The target is a type II toxin-antitoxin system PemK/MazF family toxin from Saprospira grandis.

Target sequence: MSSSFEVGDVVICAVFYEERLETKRRPVVIVEKYNDSSYAVKVTSTNIPRKFPGKYKGRWIEEGSEAYKMMGLRKASFVYHQNSGATTISNVMFTHVIGRYPYIEELLQDLIEENV

Starting antibody Fv, numbered sequentially along each chain: VH: QVQLVQSGAEVKKPGSSVKVSCKASGGTFNRYIIGWVRQAPGQGLEWVGSVNPNYGSTNYARKFQGRVTITADKSSNIAYMELTSLRFEDTAVYYCARSNLLDGDDGSVSIPGGLEVWGQGTTVTVSS VL: QSALTQPPSASGSPGQSVTISCTGTYNDIGVFNFVSWYQQHAGKVPKLMIFEVNKRPSGVPDRFSGSKSGNTASLTVSGLQAEDEADYYCSSLLAGSSNTVFGGGTKLTVL

Backbone model:
């Protein structure tokens, strides 16, 4: 119980990139837990969400903000608040909790509303 | 150079508790994992658990679930390990250690690596 | 408690190479690259020799090297010296839990 990953945790996981046939270690935010897997949204420091404003739903976490510090980030990053930015990840691929996402309730609500 | 200095040796009776402190000097706990490892006399290294001082998140080895509490005070650079309901087999040297850091693949995060800086150890003896 | 499997002892003569194995499962060694190796001289605190399978901290001689194949990690000590006589422990991260697990240790004797 006390050592498991929880909803709202920022965790490091392995992400397989099919186009390059390689696995990378990246942060995600856990949204929902299942028995052997969890649903999580991506956290990215790439500029793609900035280049296409209005195309991606989520939050920018700016360097030096309280959220940045709470999440354990080293760069300004985007947290997706949409199902196309999420995936189900086997729990065995999670390695470390590095922080908490302070906007978890907003994230949960945004995912629910997208499905409606 | 960061050093970890632990509290002094303890002699405790079965059923009591012990709280061991670990203070960092010459450095910080920020973004690091603080782990606790014990070693019973003549035995190998055994993981007890860890804390991320930035958020207070912990993990505990299953053997210690319900008996161990690991905390950290980021502002003072002190971590604590408290073990309750002590048994004779809890007699050991208890080490704290600070991880080194690795970069995440896109550079957005740091990931704990190996336990690089070790405290001097605290001998806990459980005896009636 | 679950542990990584190491041989209880290993030995070699000065100048030779010795390899110590550390075997686990897919979930503790095979899936990730979070294997570390620690050296402990009698009566001393452990010292990190290798992390992330094959990386050396600053100050560790390059005659210490690490590797991994499948579910087995290995520490190789080349050019063996008398001061290498110590206990060696592997560790790895357990997938899915953020917990660390240690091997049982290998006593390395320099003959």
């Amino acid at each position: 119980m006390s050592s498991s990953f929880e909803v709202g945790d920022v965790v490091i996981c392995a992400v397989f990139y099919e186009e390059r046939l390689e696995t990378k270690r990246r942060p995600v935010v856990i949204v929902e837990k299942y028995n052997d897997s969890s649903y999580a949204v991506k956290v990215t420091s790439t500029n793609i969400p900035r280049k296409f404003p209005g195309k991606y739903k989520g939050r920018w976490i700016e360097e030096g903000s309280e959220a940045y510090k709470m999440m354990g980030l080293r760069k300004a990053s985007f947290v997706y608040h949409q199902n196309s930015g999420a995936t189900t990840i086997s729990n065995v691929m999670f390695t470390h909790v590095i922080g908490r996402y302070p906007y978890i309730e907003e994230l949960l609500q945004d995912l629910i509303e997208e499905n409606v | 150079q960061v050093q970890l200095v632990q509290s002094g040796a303890e002699v405790k009776k079965p059923g009591s508790s012990v709280k061991v402190s670990c203070k960092a000097s010459g450095g910080t706990f920020n973004r690091y994992i603080i782990g606790w490892v014990r070693q019973a006399p003549g035995q190998g290294l055994e993981w007890v658990g860890s804390v991320n001082p930035n958020y207070g998140s912990t993990n505990y080895a299953r053997k210690f679930q319900g008996r161990v509490t690991i905390t950290a005070d980021k502002s003072s650079n002190i971590a604590y390990m408290e073990l309750t309901s002590l048994r004779f087999e809890d007699t050991a040297v208890y080490y704290c250690a600070r991880s080194n850091l690795l970069d995440g693949d896109d550079g957005s995060v740091s990931i704990p690596g190996g336990l690089e800086v070790w405290g001097q150890g605290t001998t806990v003896t459980v005896s009636s | 408690q679950s542990a990584l499997t190491q041989p209880p002892s290993a030995s070699g003569s000065p100048g030779q190479s010795v390899t110590i194995s550390c075997t686990g499962t897919y979930n503790d060694i095979g899936v990730f690259n979070f294997v570390s190796w620690y050296q402990q001289h009698a009566g001393k605190v452990p010292k990190l020799m290798i992390f992330e399978v094959n990386k050396r901290p600053s100050g560790v001689p390059d005659r210490f090297s690490g590797s991994k194949s499948g579910n087995t990690a290995s520490l190789t000590v080349s050019g063996l010296q008398a001061e290498d006589e110590a206990d060696y422990y592997c560790s790895s991260l357990l997938a899915g839990s953020s917990n660390t697990v240690f091997g049982g240790g290998t006593k390395l004797t320099v003959l």

Every structure and outcome described here was predicted by computation, and none was measured in an experiment.

## Variant 1: light-chain L93E

Light-chain L93E reduced predicted binding relative to the starting design. The leucine, in CDR-L3, had rested against target T95, and with glutamate in its place the antibody could not be positioned reliably on the target. A likely explanation is the cost of putting a charge where a nonpolar side chain had packed.

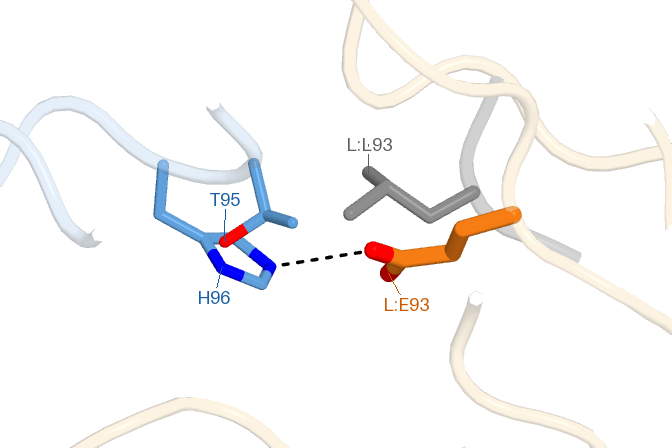
Light-chain L93E beside target T95 and H96, with the old side chain in gray, the new one in orange and target residues in blue. Each close-up shows one of several predicted models, with close polar atoms joined by dashes; only those that persist from model to model count as bonds in the text.

## Variant 2: light-chain F32G/T100Y

The light-chain pair F32G/T100Y brought a predicted loss. In CDR-L1, F32 had lain against target A14, M93 and T95, whereas T100 in CDR-L3 had no consistent contact. The new complex was too uncertain to interpret. Removing the aromatic ring is a plausible cause, although the added tyrosine may also have contributed.

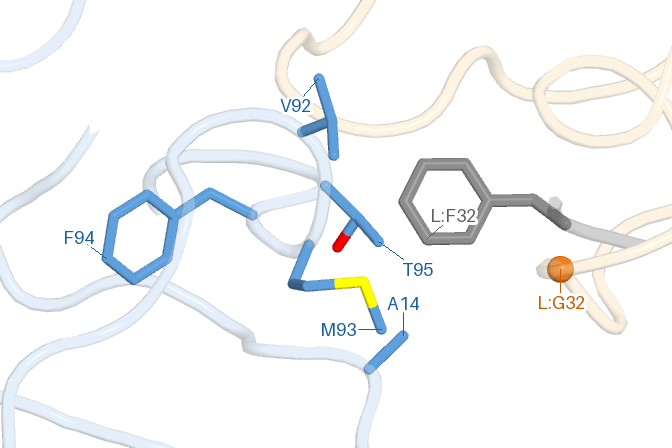
Light-chain F32G with target A14 and the stretch from V92 to T95.

## Variant 3: heavy-chain D106E / light-chain G96F

Predicted binding fell when heavy-chain D106E was combined with light-chain G96F. Both original residues had formed hydrogen bonds through their backbones, D106 in CDR-H3 to target K75 and G96 in CDR-L3 to the backbone of target F94. No dependable arrangement emerged for the variant, so the contacts could not show which mutation was responsible.

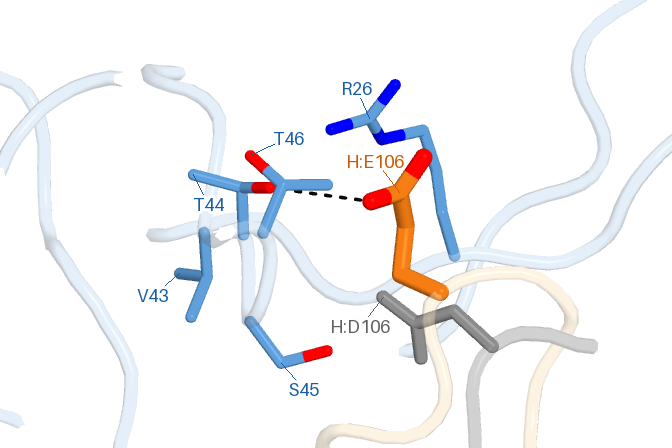
Heavy-chain D106E near target R26 and residues V43 to T46.

## Variant 4: heavy-chain D105E / light-chain S98T

Heavy-chain D105E with light-chain S98T gave a predicted loss, leaving the starting design as the running best. In CDR-H3, D105 had sat against target K24 and R25 and hydrogen-bonded to the R25 backbone. In CDR-L3, S98 had bonded to the backbone of target T95.

The variant's placement was unresolved. Hydrogen bonds depend on distance and angle, so even these conservative mutations may have disturbed the fit, but their effects could not be separated.

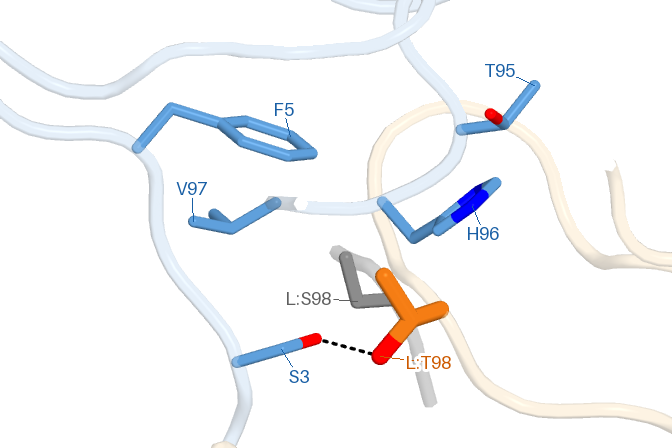
Light-chain S98T among target S3, F5, T95, H96 and V97.

## Variant 5: heavy-chain R31Y

Heavy-chain R31Y improved predicted binding and became part of the running best. The CDR-H1 arginine had hydrogen-bonded to the backbone of target L73, but it also held a positive charge close to target R74. Tyrosine gave up that bond and settled against target G72 and R74. Replacing charge repulsion with the packing of a neutral ring was probably worth more than the lost bond.

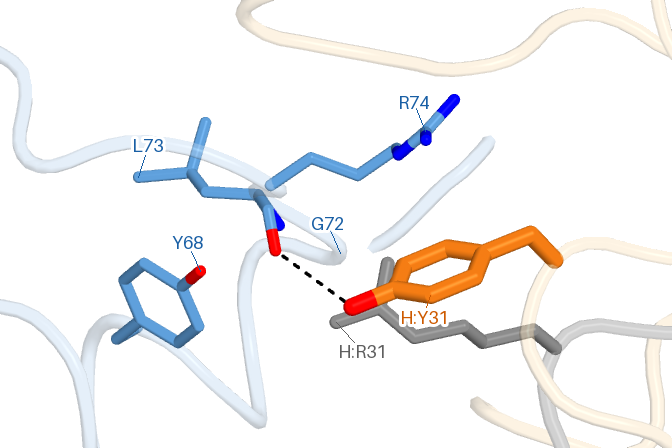
Heavy-chain R31Y alongside target Y68, G72, L73 and R74.

## Variant 6: heavy-chain S108N

Heavy-chain S108N produced a large predicted gain and was carried forward with heavy-chain R31Y. The CDR-H3 serine had engaged the target through a backbone-to-backbone hydrogen bond with R74. Asparagine kept this bond, packed against target P27 and S45, and added hydrogen bonds to target S77 and the V43 backbone.

Its longer side chain ends in an amide that can both donate and accept hydrogen bonds, and it apparently filled a polar site beyond serine's reach. The gain came even though heavy-chain D106 lost its backbone bond to target K75.

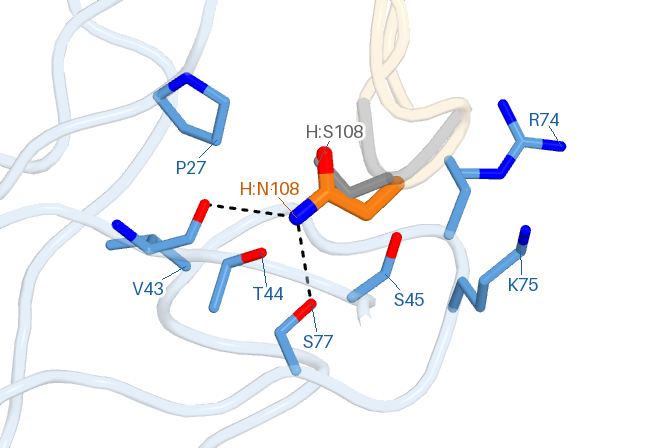
Heavy-chain S108N with target residues including P27, V43, S45, R74 and S77.

## Variant 7: light-chain S97R

Predicted binding was essentially unchanged by light-chain S97R, which was not kept. The CDR-L3 serine had only grazed target S3, and arginine made similarly faint contact with target M1 and S4. Neither side chain seemed to gain much purchase on the target's N-terminus.

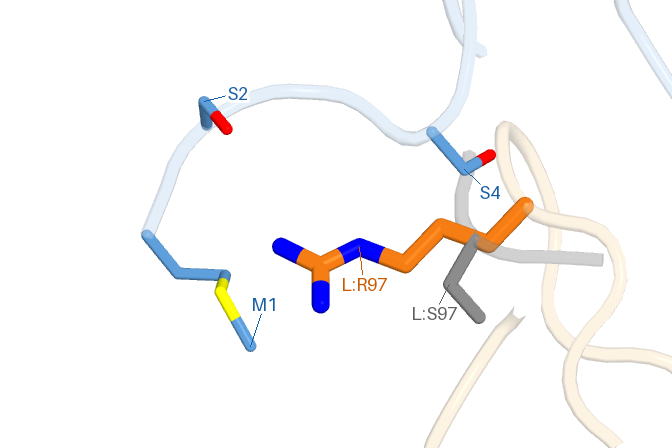
Light-chain S97R near target M1, S2 and S4.

## Variant 8: heavy-chain L101T

Heavy-chain L101T made no appreciable difference to predicted binding, and the running best stood. Leucine at this CDR-H3 position had brushed target R74, while threonine had no lasting contact. That glancing interaction probably contributed little.

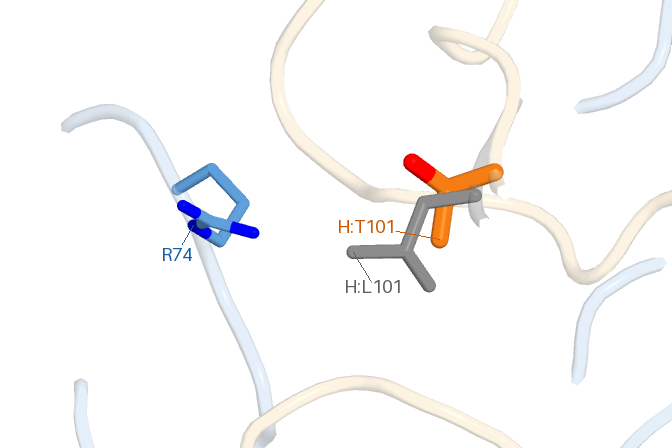
Heavy-chain L101T and target R74.

## Variant 9: light-chain F34D/L93D

A predicted loss followed light-chain F34D/L93D. In CDR-L1, F34 had covered target T95 and H96, and light-chain L93 had also leaned on T95. The aspartate at 34 only skimmed target R25, and the one at 93 found no stable partner. Heavy-chain N54 also lost its hydrogen bond to the target K69 backbone.

Together with variant 1, this suggested that the surface around target T95 prefers hydrophobic side chains to acids, despite the arginine nearby. Neither aspartate was tested alone.

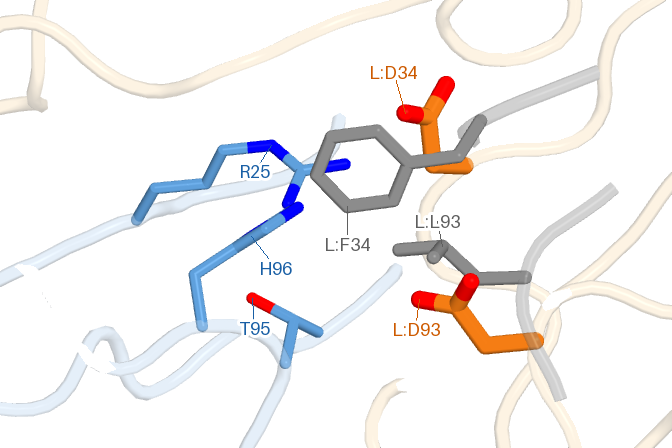
Light-chain F34D/L93D opposite target R25, T95 and H96.

## Variant 10: heavy-chain D105T / light-chain G96Y

Combining heavy-chain D105T with light-chain G96Y improved predicted binding, and both mutations entered the running best. Threonine retained the aspartate's packing against target K24 and its hydrogen bonds to the R25 backbone, and added packing against R26. Glycine had made only marginal contact with target F5, N91, V92 and F94, whereas tyrosine lay against M1, N91 and V92.

The surrounding contacts shifted too. Light-chain V31 and F32 picked up target V92 as light-chain A95 lost it, and light-chain N33 gained a hydrogen bond to target T23. Fuller packing at either site could explain the gain. The result also showed that light-chain position 96 could hold an aromatic ring, making bulk alone an unlikely explanation for variant 3.

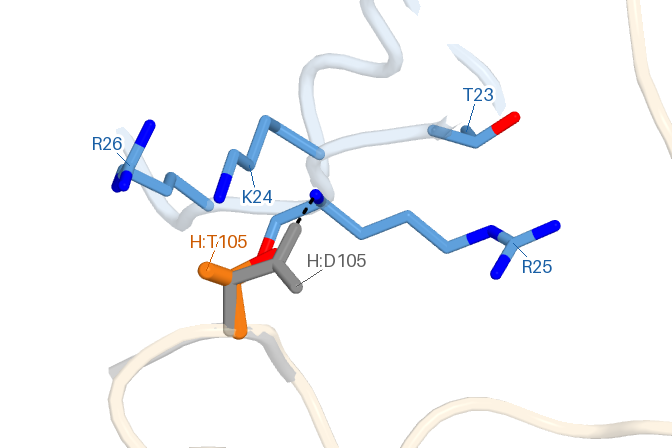
Heavy-chain D105T along target T23, K24, R25 and R26.

## Variant 11: heavy-chain N100K

With heavy-chain N100K, predicted binding was reduced against the new running best. Neither asparagine nor lysine at this CDR-H3 position touched the target consistently, so direct contacts did not explain the result. Light-chain E52 did lose its packing against target R25, hinting at an indirect effect on loop shape or local charge.

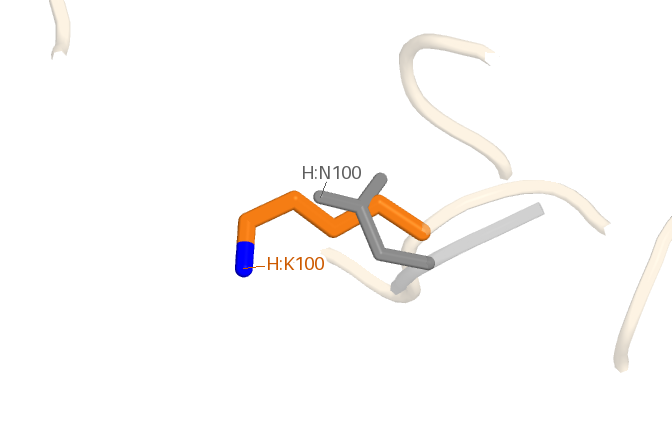
Heavy-chain N100K, with no target residue close enough to be drawn.

## Variant 12: heavy-chain N54V / light-chain F32G

Pairing heavy-chain N54V with light-chain F32G led to a predicted loss. In CDR-H2, N54 had by now been only loosely in touch with target K69 and G72, while light-chain F32 had spanned target A14, V92, M93 and T95. Neither replacement maintained a contact. Light-chain Y96 also lost its packing against target V92, although heavy-chain I111 gained some against target H96.

Both variants containing light-chain F32G fared worse, which suggests that the ring matters, though each included another mutation.

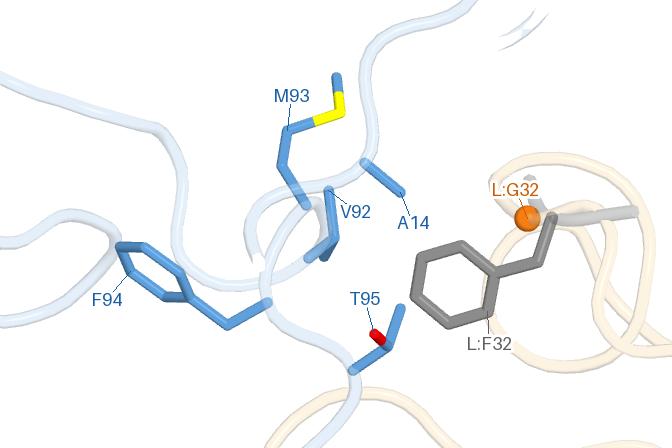
Light-chain F32G facing target A14, V92, M93, F94 and T95.

## Variant 13: heavy-chain P53T/N59T

Heavy-chain P53T/N59T left predicted binding about level and was not retained. In CDR-H2, P53 had no regular target contact and N59 had just reached target S4; neither threonine engaged the target steadily. Heavy-chain N54 gained a hydrogen bond to the target I98 backbone and heavy-chain S57 met target V97, while light-chain V31 lost target V92. These shifts may have been minor or may have cancelled out.

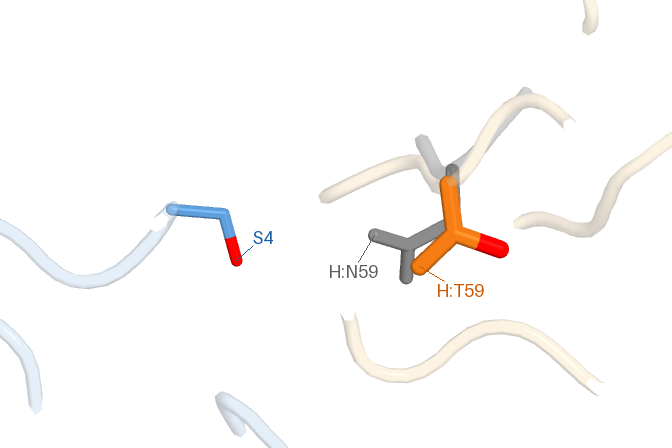
Heavy-chain N59T near target S4.

## Variant 14: light-chain N33D

Light-chain N33D yielded neither a clear predicted gain nor a loss, so the running best kept asparagine. That CDR-L1 residue had hydrogen-bonded to target T23, whereas aspartate only lightly touched T23 and R25. The bond therefore appeared dispensable.

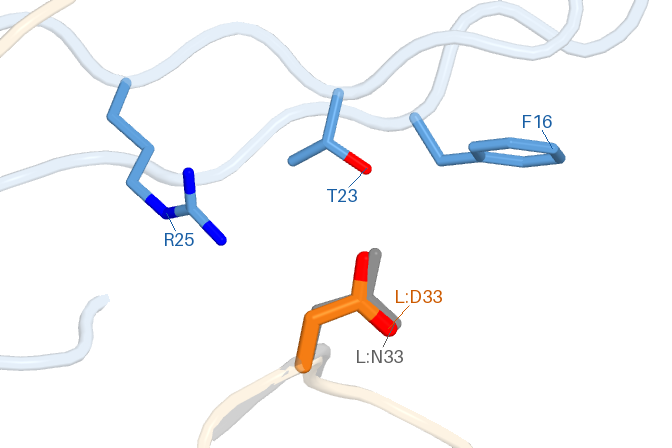
Light-chain N33D beside target F16, T23 and R25.

## Variant 15: heavy-chain N100K / light-chain N33D

Heavy-chain N100K together with light-chain N33D reduced predicted binding. The lysine, like the asparagine it replaced, had no persistent target contact. This time the aspartate preserved the hydrogen bond to target T23, packed against target F16 and T23, and formed a salt bridge with target R25.

Tested separately, the light-chain mutation had been neutral and the heavy-chain one unfavorable, making the lysine the likely cause. Richer contacts at one residue did not ensure a better design overall.

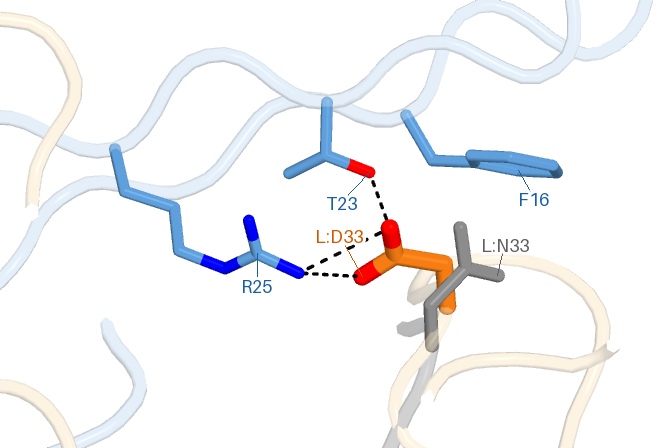
Light-chain N33D in the paired variant, with target F16, T23 and R25.

## The final design and what the predictions favor

The overall best was variant 10, which carried heavy-chain R31Y/D105T/S108N and light-chain G96Y. It showed a large predicted gain over the starting design, and its interface was modelled with confidence.

Final sequences: VH: QVQLVQSGAEVKKPGSSVKVSCKASGGTFNYYIIGWVRQAPGQGLEWVGSVNPNYGSTNYARKFQGRVTITADKSSNIAYMELTSLRFEDTAVYYCARSNLLDGTDGNVSIPGGLEVWGQGTTVTVSS VL: QSALTQPPSASGSPGQSVTISCTGTYNDIGVFNFVSWYQQHAGKVPKLMIFEVNKRPSGVPDRFSGSKSGNTASLTVSGLQAEDEADYYCSSLLAYSSNTVFGGGTKLTVL

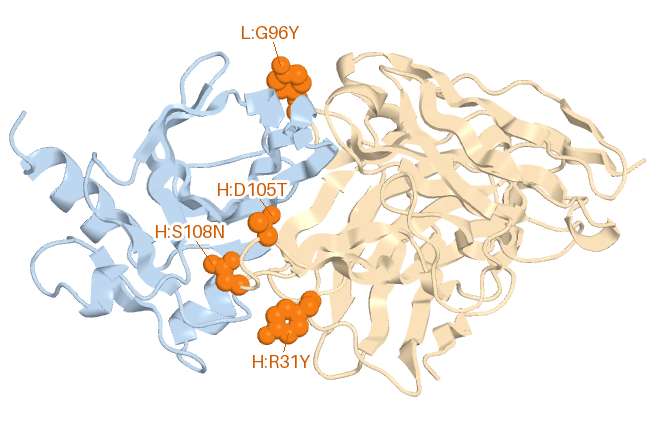
The whole final complex, with the target in pale blue, the antibody in pale orange and side chains that differ from the start as orange spheres.

On the heavy chain, the predictions favor a CDR-H3 that hydrogen-bonds to the target backbone at R25 and R74. Asparagine at heavy-chain 108, reaching target P27, S45 and S77, had the strongest support. Tyrosine at heavy-chain 31 was also preferred to arginine beside target R74. In the final complex, heavy-chain D106 formed a salt bridge with target R26 and had regained its bond to K75. Heavy-chain Y55, V109, I111 and P112 supplied packing around target I12, P27 and H96 to R100, but were never varied.

On the light chain, the predictions favor aromatic or hydrophobic side chains at 32, 34 and 93, covering the target surface from V92 to H96. The unmutated light-chain E52 provided an acidic partner for target R25. Tyrosine at light-chain 96 and threonine at heavy-chain 105 were supported only as a pair.

The predictions argue against positive charge at heavy-chain 31 or 100, acids facing target T95, and probably removal of the light-chain F32 ring. Mutations at glancing contacts such as light-chain 97 and heavy-chain 101 changed little, whereas the predicted gains came with neutral side chains that added packing and preserved the backbone bonds to target R25 and R74.